The binder covers a largely helical surface of its target, an HxlR family transcriptional regulator from the FCB group of bacteria. Helices and neighboring loops bring aromatic and aliphatic side chains together into a nonpolar patch, bordered by glutamates and lysines.

The target sequence is: MEANKKRSDCPLSCSLDVFGDKWSLLIIRDLMFFQKSTYNDFLKSAEGIATNILASRLKGLEENGIIEKSVHPDSKAKILYRLTPKGIDLLPIIMEVYIWSDKYYEMPAELKATIKEAKNDKDKFVKLVTKELKSKMTEKKGNS

The starting design is a minibinder of 64 residues that meets this surface with its second helix: PSLKERLARLERDLAGASALYSRLRAAGSSKEAIDDIQMRVIILLFLVFDMRERVKKQEARENQ

Co-folded model of the target and the binder:
């Protein structure tokens, strides 16, 4: 992309241009861990994202190759979102955010248990969750 | 089903998966079997957290 404006050549700065707002990583979390896949699913998340912001962030994540969309076979009005392989590669980063947060903040019991699994063996945690995410990428429509 | 009924189901599934995980580890089961149930426990922990947040938000609205 010849017209791509970077604030700097720093890779951290470039990465923040993709997911450095307060909503993009939460959308990724929802896809990654909460089995959410539709616009309405994301609107129902506890943090309360506004509709115009959600639409803008989904567009940006798609344009940056983090997520992709598809149309449900039974309803052309229903858009399903899923992580791409590039998006799945953010899993270790999000895992480290949880681990960092556990040091400084009181954590809900479920998340503390999950973080314990991650701290016990980070490579295994990433491999197991990645395997689950990739199985959903190859899943066509559900049996019904 | 209501959010609370869905939460109760997830909590039962988590309890069952956690118990199975413990049993397989104690029995020295295959790595594949232990890894599969560990993945399910991890997934269920996230799902239980999310559902508890949704129930809590619903209750807060109803109490206003």
């Amino acid at each position: 992309m010849e017209a791509n404006k970077k604030r700097s050549d720093c890779p951290l700065s470039c990465s923040l241009d993709v997911f450095g707002d307060k909503w993009s990583l939460l959308i990724i979390r929802d896809l990654m861990f909460f089995q959410k896949s539709t616009y309405n699913d994301f609107l129902k998340s506890a943090e309360g994202i506004a509709t115009n912001i959600l639409a803008s962030r989904l567009k940006g994540l798609e344009e940056n190759g983090i997520i992709e969309k598809s149309v449900h076979p039974d309803s052309k009005a229903k858009i399903l979102y899923r992580l791409t392989p590039k998006g799945i590669d953010l899993l270790p980063i999000i895992m480290e955010v949880y681990i960092w947060s556990d040091k400084y903040y009181e954590m809900p019991a479920e998340l503390k248990a999950t973080i314990k699994e991650a701290k016990n063996d980070k490579d295994k945690f990433v491999k197991l969750v990645t395997k689950e995410l990739k199985s959903k990428m190859t899943e066509k429509k559900g049996n019904s | 089903p209501s959010l609370k009924e869905r939460l109760a189901r997830l909590e039962r599934d988590l309890a069952g998966a956690s118990a199975l995980y413990s049993r397989l580890r104690a029995a020295g089961s295959s790595k594949e079997a232990i890894d599969d149930i560990q993945m399910r426990v991890i997934i269920l922990l996230f799902l239980v957290f999310d559902m508890r947040e949704r129930v809590k938000k619903q209750e807060a609205r109803e109490n206003q």

All structures and outcomes here are computed rather than measured, with each effect inferred by comparing predicted interfaces. Each step applies one or two edits to the baseline, the best design up to that point. Target residues are identified as such, and all others belong to the binder.

## Step 1: F46D

F46, midway along the second helix, sits among target residues F33, F34, Y98, L111, T114 and F125. Were the binder to take on F46D, the predicted result would be a large loss of binding. The variant cannot be placed reliably on the target. Aspartate probably leaves this nonpolar pocket underfilled and brings a charge that is costly to bury. The starting design remains the baseline.

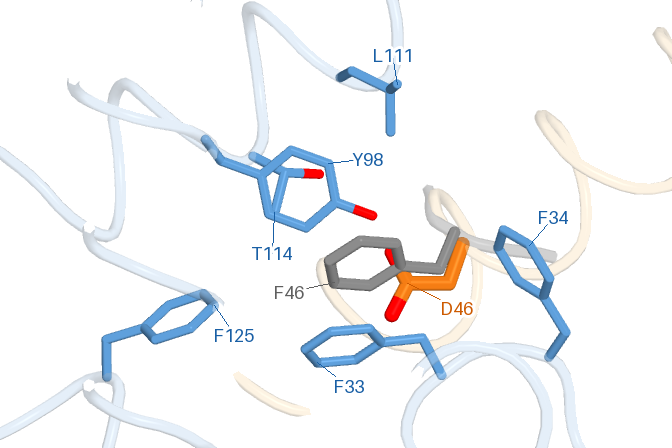
F46D is overlaid on the baseline pose, with the old side chain in gray, the new one in orange, and target residues F33, F34, Y98, L111, T114 and F125 in blue. Here and below, any dashes link polar atoms that lie close in one sampled model; only those that persist from model to model count as bonds in the text.

## Step 2: M39L and I42V

On the same helix, M39 rests against target L128 and E132, and I42 against target E117 and F125. The modeled complex suggests that M39L with I42V loosens binding relative to the baseline. L39 keeps its neighbors and adds target V129, but V42 touches only target F125, and the salt bridge from D36 to target K131 disappears. Valine may be too small, although the edits cannot be judged separately. Neither is kept.

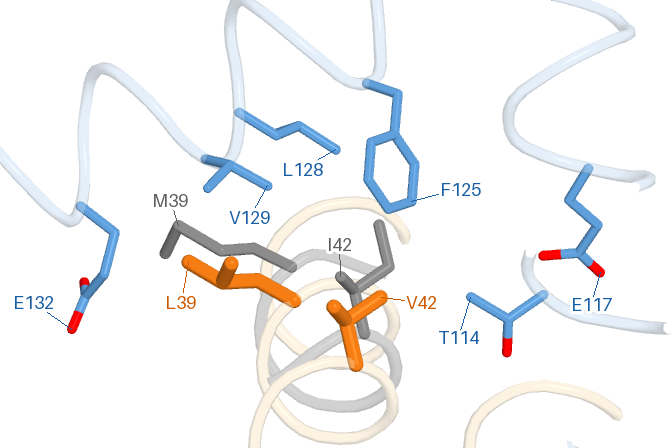
M39L and I42V are shown with target T114, E117, F125, L128, V129 and E132.

## Step 3: L47Y

L47 lies against F34 and Q35 in a target loop. With L47Y, predicted binding goes down. Tyrosine still meets target Q35 but trades target F34 for F33, while R54 comes close to the like charge of target K36. The larger ring may fit this loop less comfortably, and leucine stays.

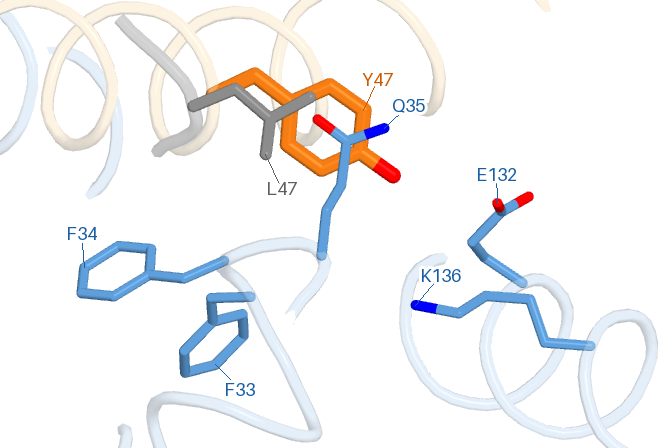
L47Y appears beside target F33, F34, Q35, E132 and K136.

## Step 4: I42Y

I42Y puts an aromatic ring where isoleucine contacts target E117 and F125. Per the model, the edit probably impairs recognition of the target. Y42 keeps both contacts and adds target T114, but Q38 loses its hold on target E117 and L128, and L45 parts from target A113. The added bulk seems to be accommodated at the expense of its neighbors, so the baseline stands.

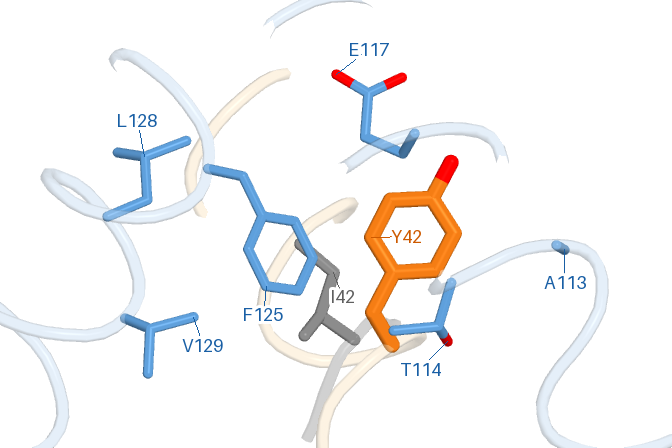
I42Y is shown among target A113, T114, E117, F125, L128 and V129.

## Step 5: Q38N

Q38 forms hydrogen bonds with target E117 and K124 and leans on target L128. Computationally, the binder carrying Q38N binds far less favorably than the baseline. No dependable bound arrangement emerges. Asparagine retains the amide but is shorter by a methylene, which suggests that reach matters here. The edit is dropped.

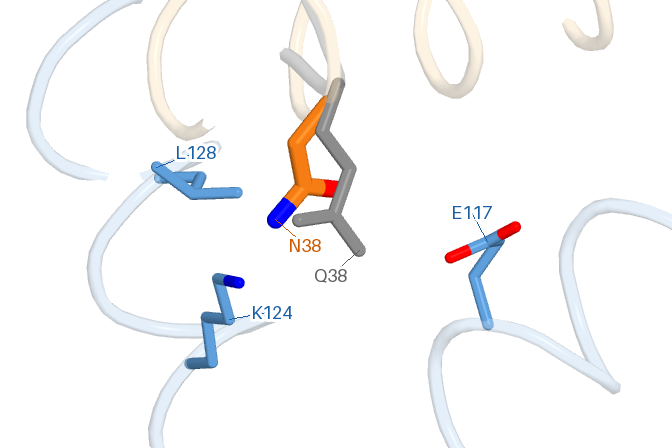
Q38N is superimposed on the baseline pose near target E117, K124 and L128.

## Step 6: Y21H and D50F

Y21, on the first helix, only grazes target E117, whereas D50, on the second, touches target F34 and forms a salt bridge with target K36. With Y21H and D50F, the binder is expected to bind less tightly. H21 has no lasting contact, F50 meets target F33, F34 and L111, and the binder shifts, with D36 replacing D35 as the partner of target K124. The new nonpolar contacts may not repay the lost charge pairing at position 50, though neither edit is isolated. Both are set aside.

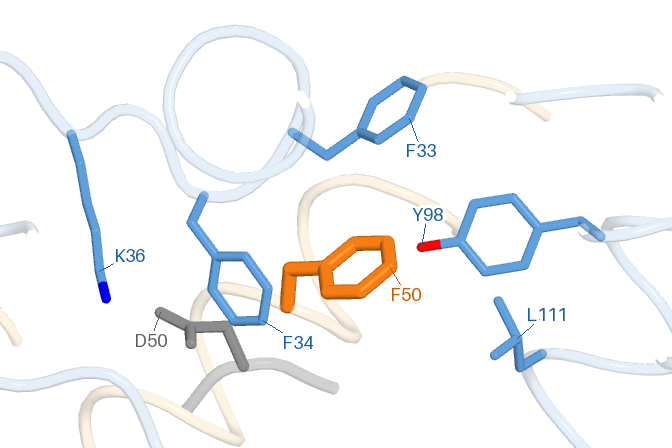
D50F is shown with target F33, F34, K36, Y98 and L111.

## Step 7: D35E

Near the start of the second helix, D35 forms a salt bridge with target K124 and touches target L128. Were the binder to adopt D35E, the expected result would be a loss of binding. Glutamate keeps the leucine contact but not the bridge, while I42 and L45 lose target E117 and A113, respectively. Since the charge is unchanged, the extra length is the likely cause. Aspartate is retained.

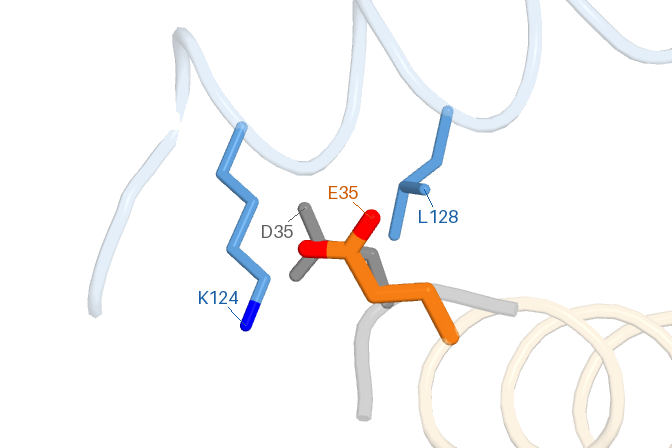
D35E appears next to target K124 and L128.

## Step 8: D35Y and F49Q

D35Y removes the charge facing target K124, and F49Q replaces a ring that lies against target F34, P108, E110 and L111. The modeling suggests that the pair greatly loosens binding. The binder's position is too uncertain to assign new contacts. Loss of the salt bridge, loss of the ring's packing, or both could be responsible, and the baseline is unchanged.

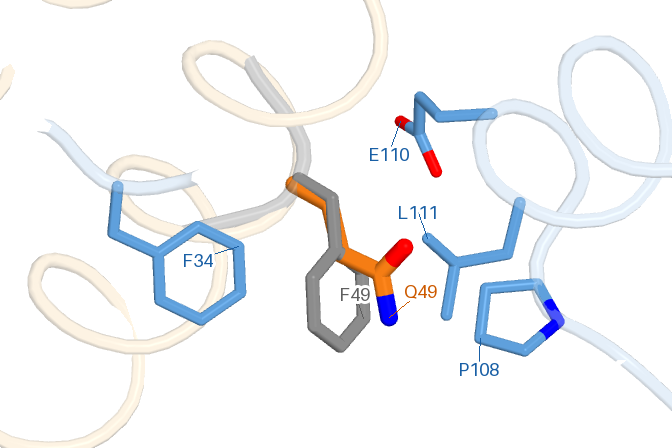
F49Q is laid onto the baseline pose beside target F34, P108, E110 and L111.

## Step 9: F46W

F46W enlarges the ring in the pocket lined by target F33, F34, Y98 and their neighbors. Predicted binding falls sharply, and the model settles on no trustworthy complex. Tryptophan is also aromatic and largely nonpolar, so the probable obstacle is its size or shape. Phenylalanine stays.

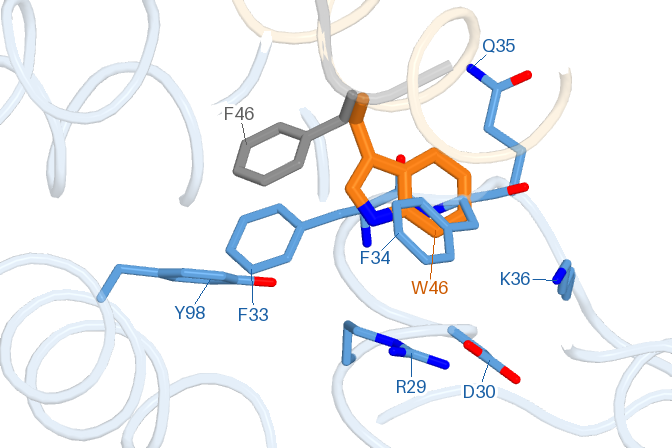
F46W is overlaid on the baseline pose with target R29, D30, F33, F34, Q35, K36 and Y98.

## Step 10: D36L and D50L

D36 forms a salt bridge with target K131, and D50 forms one with target K36 while touching target F34. Per the model, D36L with D50L probably impairs recognition severely. No reliable binding mode is found. Leucine cannot pair with either lysine, which may explain the loss, although the share of each edit is unknown. Neither is carried forward.

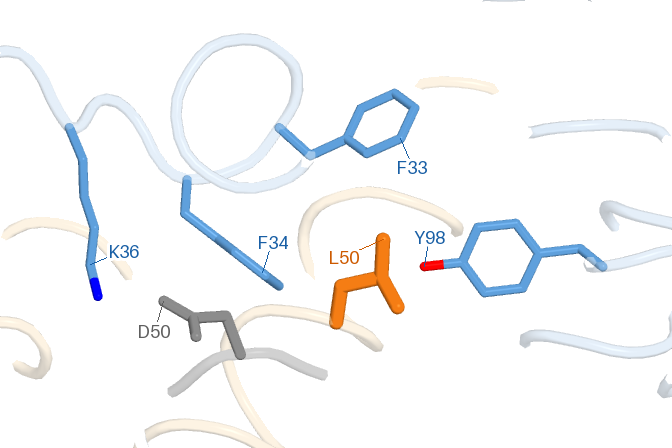
D50L is shown near target F33, F34, K36 and Y98.

## Step 11: I43E and F49H

I43 rests on target E132, and F49 on target F34, P108, E110 and L111. Computationally, the binder carrying I43E and F49H binds more favorably than the baseline. E43 gains a salt bridge to target K136 and a hydrogen bond to target Q35, despite the nearby like charge of target E132. H49 preserves the old ring's contacts and adds a hydrogen bond to target E110. Either edit, or both, may supply polar pairing that outweighs losses elsewhere, including the bridge from D36 to target K131. This variant becomes the baseline.

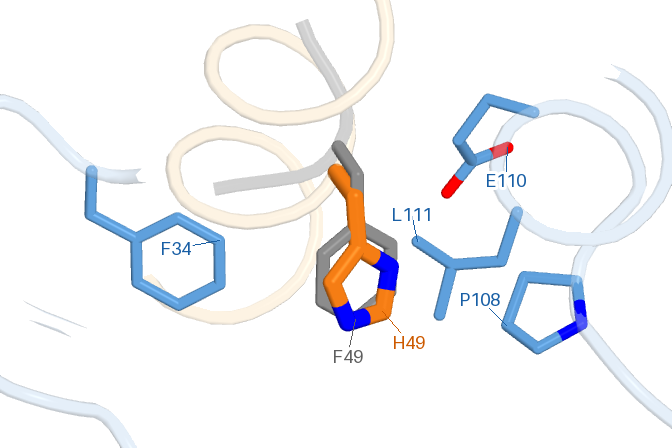
F49H appears with target F34, P108, E110 and L111.

## Step 12: F46Y

In the new baseline, F46 is surrounded by target F33, F34, Y98, L111 and T114. With F46Y, the binder is expected to bind much less tightly. Tyrosine touches the same residues, so the contacts do not explain the result. One possibility is that the pocket lacks room or a polar partner for the hydroxyl. The edit is not kept.

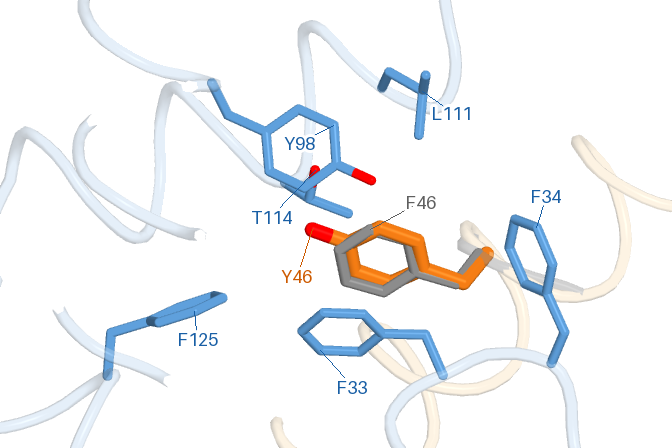
F46Y is shown among target F33, F34, Y98, L111, T114 and F125.

## Step 13: Y21F and Q38R

Y21 brushes target E117, while Q38 hydrogen bonds to target E117 and K124 and touches target L128. Were the binder to take on Y21F and Q38R, the predicted result would be essentially no change in binding. F21 remains marginal. R38 forms a salt bridge with target E117 and lies along target L128 and K124, where repulsion from the lysine may cancel the gain. The baseline stands.

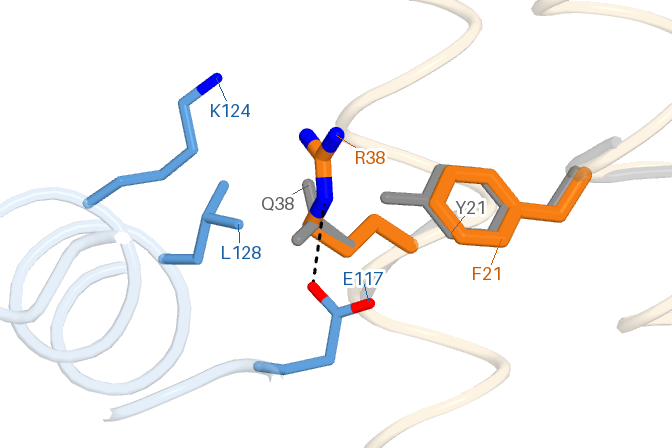
Y21F and Q38R are shown with target E117, K124 and L128.

## Step 14: Y21R

Y21R places a positive charge where tyrosine scarcely reaches target E117. The modeled complex suggests that the edit does not appreciably change binding. R21 forms a salt bridge with that glutamate, but Q38 loses its hydrogen bond to target K124. These changes may offset each other, or a peripheral bridge may be worth little. Tyrosine is retained.

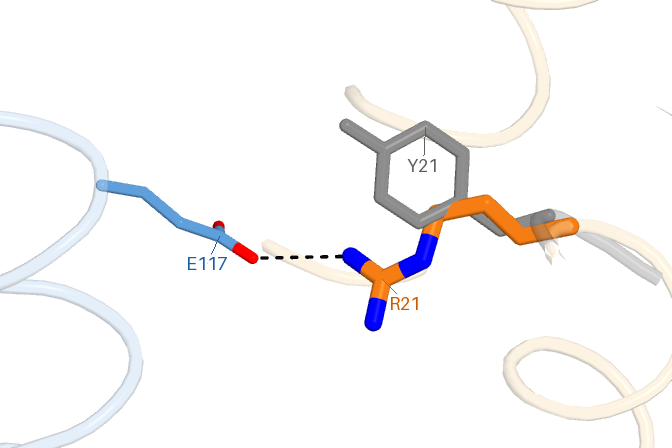
Y21R appears beside target E117.

## Step 15: L45R

L45 lies along a target helix, touching its E110, A113 and T114. With L45R, predicted binding goes up. Arginine keeps the contact with target A113, hydrogen bonds to target T114 and forms a salt bridge with target E117, which gives up its hydrogen bond to Q38. V48 also comes against target E110. Arginine probably suits this site because its aliphatic stem can pack while its charged tip reaches polar partners. The edit joins I43E and F49H in the baseline.

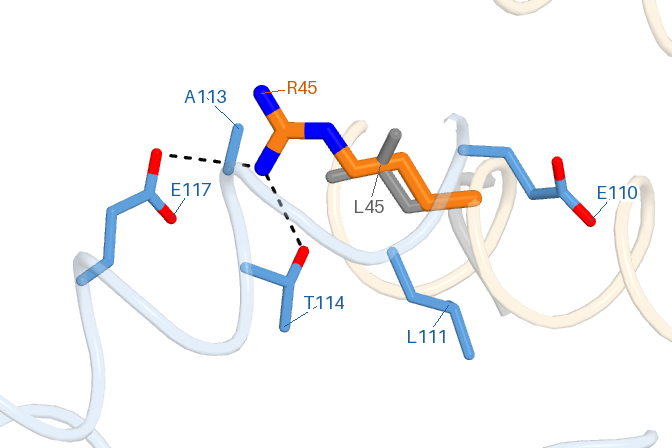
L45R is shown with target E110, L111, A113, T114 and E117.

## Step 16: R61K

R61, near the end of the second helix, has no consistent contact with the target. Per the model, R61K probably leaves recognition intact. Lysine likewise finds no steady partner, as seems reasonable for a conservative exchange outside the interface. The edit is not adopted.

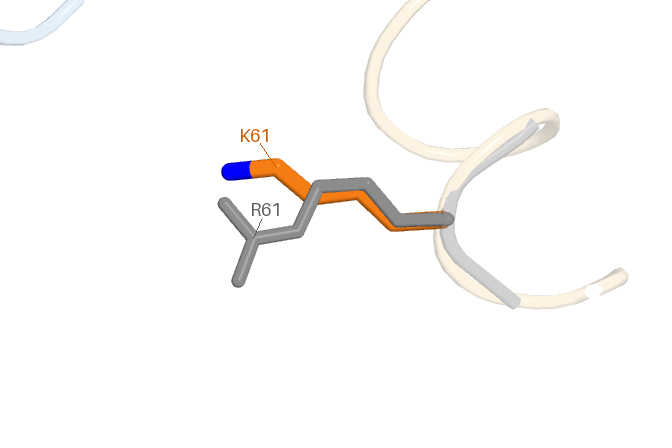
R61K is shown with no target residue near enough to draw.

## Step 17: Q38R and K57V

Q38 now hydrogen bonds to target K124 and touches target L128, while K57 rests on target A46 and hydrogen bonds to its backbone. Computationally, the binder carrying Q38R and K57V binds comparably to the baseline. Both positions keep their packing but lose their hydrogen bonds. R38 sits near the like charge of target K124, whose bridge to D35 disappears. The contacts do not explain why these losses cost so little. Neither edit is kept.

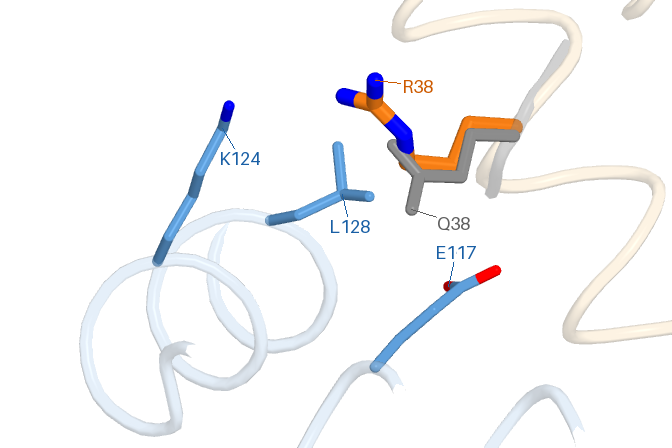
Q38R appears near target E117, K124 and L128.

## Step 18: D35P and F46E

D35 pairs with target K124 and touches target L128, and F46 fills the nonpolar pocket. With D35P and F46E, the binder is expected to bind far less tightly. P35 only skims target L128, while E46 meets target F33, F34 and L111 but no longer Y98 or T114. A buried carboxylate is a plausible cause, as with F46D, though proline also removes a salt bridge and may disturb the helix. The pair is rejected.

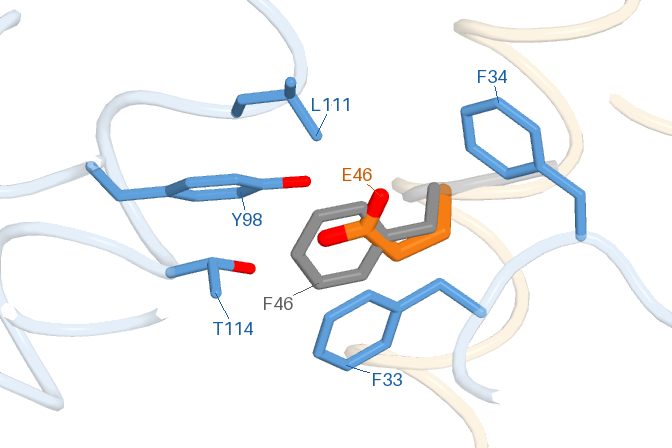
F46E is shown among target F33, F34, Y98, L111 and T114.

## Step 19: P1M

P1 lies in a loop at the binder's amino terminus and makes no stable contact with the target. Were the binder to take on P1M, predicted binding would stay about the same. Methionine makes none either, presumably because the terminus lies away from the interface. The baseline keeps proline.

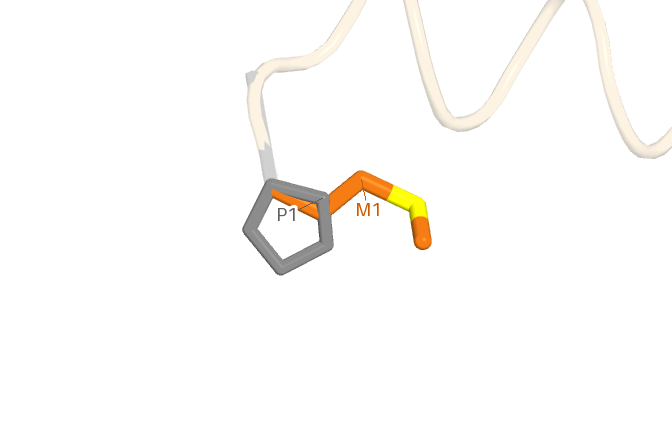
P1M is shown with no target residue within drawing distance.

## The resulting design and the target's preferences

The best design overall carries I43E, L45R and F49H: PSLKERLARLERDLAGASALYSRLRAAGSSKEAIDDIQMRVIELRFLVHDMRERVKKQEARENQ

Its interface is modeled with confidence, and it is predicted to bind far better than the starting design.

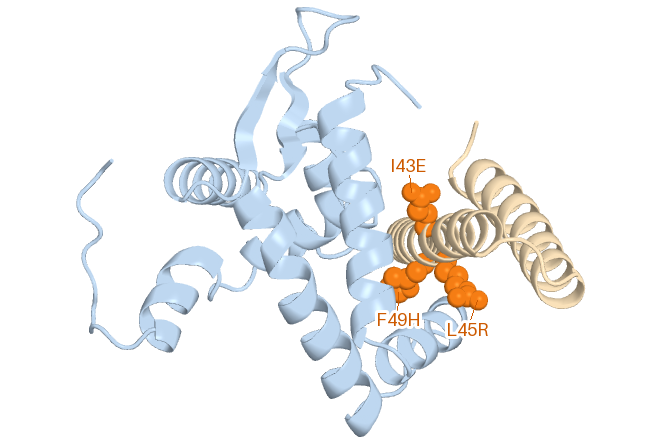
The whole complex is shown with the target in pale blue, the binder in pale orange, and the side chains from I43E, L45R and F49H as orange spheres.

The predictions favor a helix that presents a closely fitted nonpolar center with polar residues around it. Position 46 is the clearest requirement: phenylalanine suits the pocket formed by target F33, F34, Y98, L111 and T114, whereas a charge, a larger ring or even an added hydroxyl is strongly disfavored. Nearby, the medium-sized nonpolar side chains M39, I42 and L47 are preferred to tyrosine at 42 or 47 and to the combination of M39L and I42V.

Around this center, the predictions favor side chains that reach complementary polar partners. Arginine at 45, facing target T114 and E117, is the only gain attributable to a single edit. Glutamate at 43, facing target K136, and histidine at 49, facing target E110, are supported as a pair. Position 38 appears to need the length of glutamine or arginine, and position 35 fares better with aspartate than with glutamate. Aspartate at 50, opposite target K36, also seems worth keeping, although its replacements come only alongside other edits.

The exchanges Y21R, R61K and P1M make little predicted difference, and a new salt bridge does not in itself ensure a gain. The predictions thus favor preserving the fit around F46, avoiding extra bulk or buried charge there, and adding polar contacts where a side chain can still pack against the target.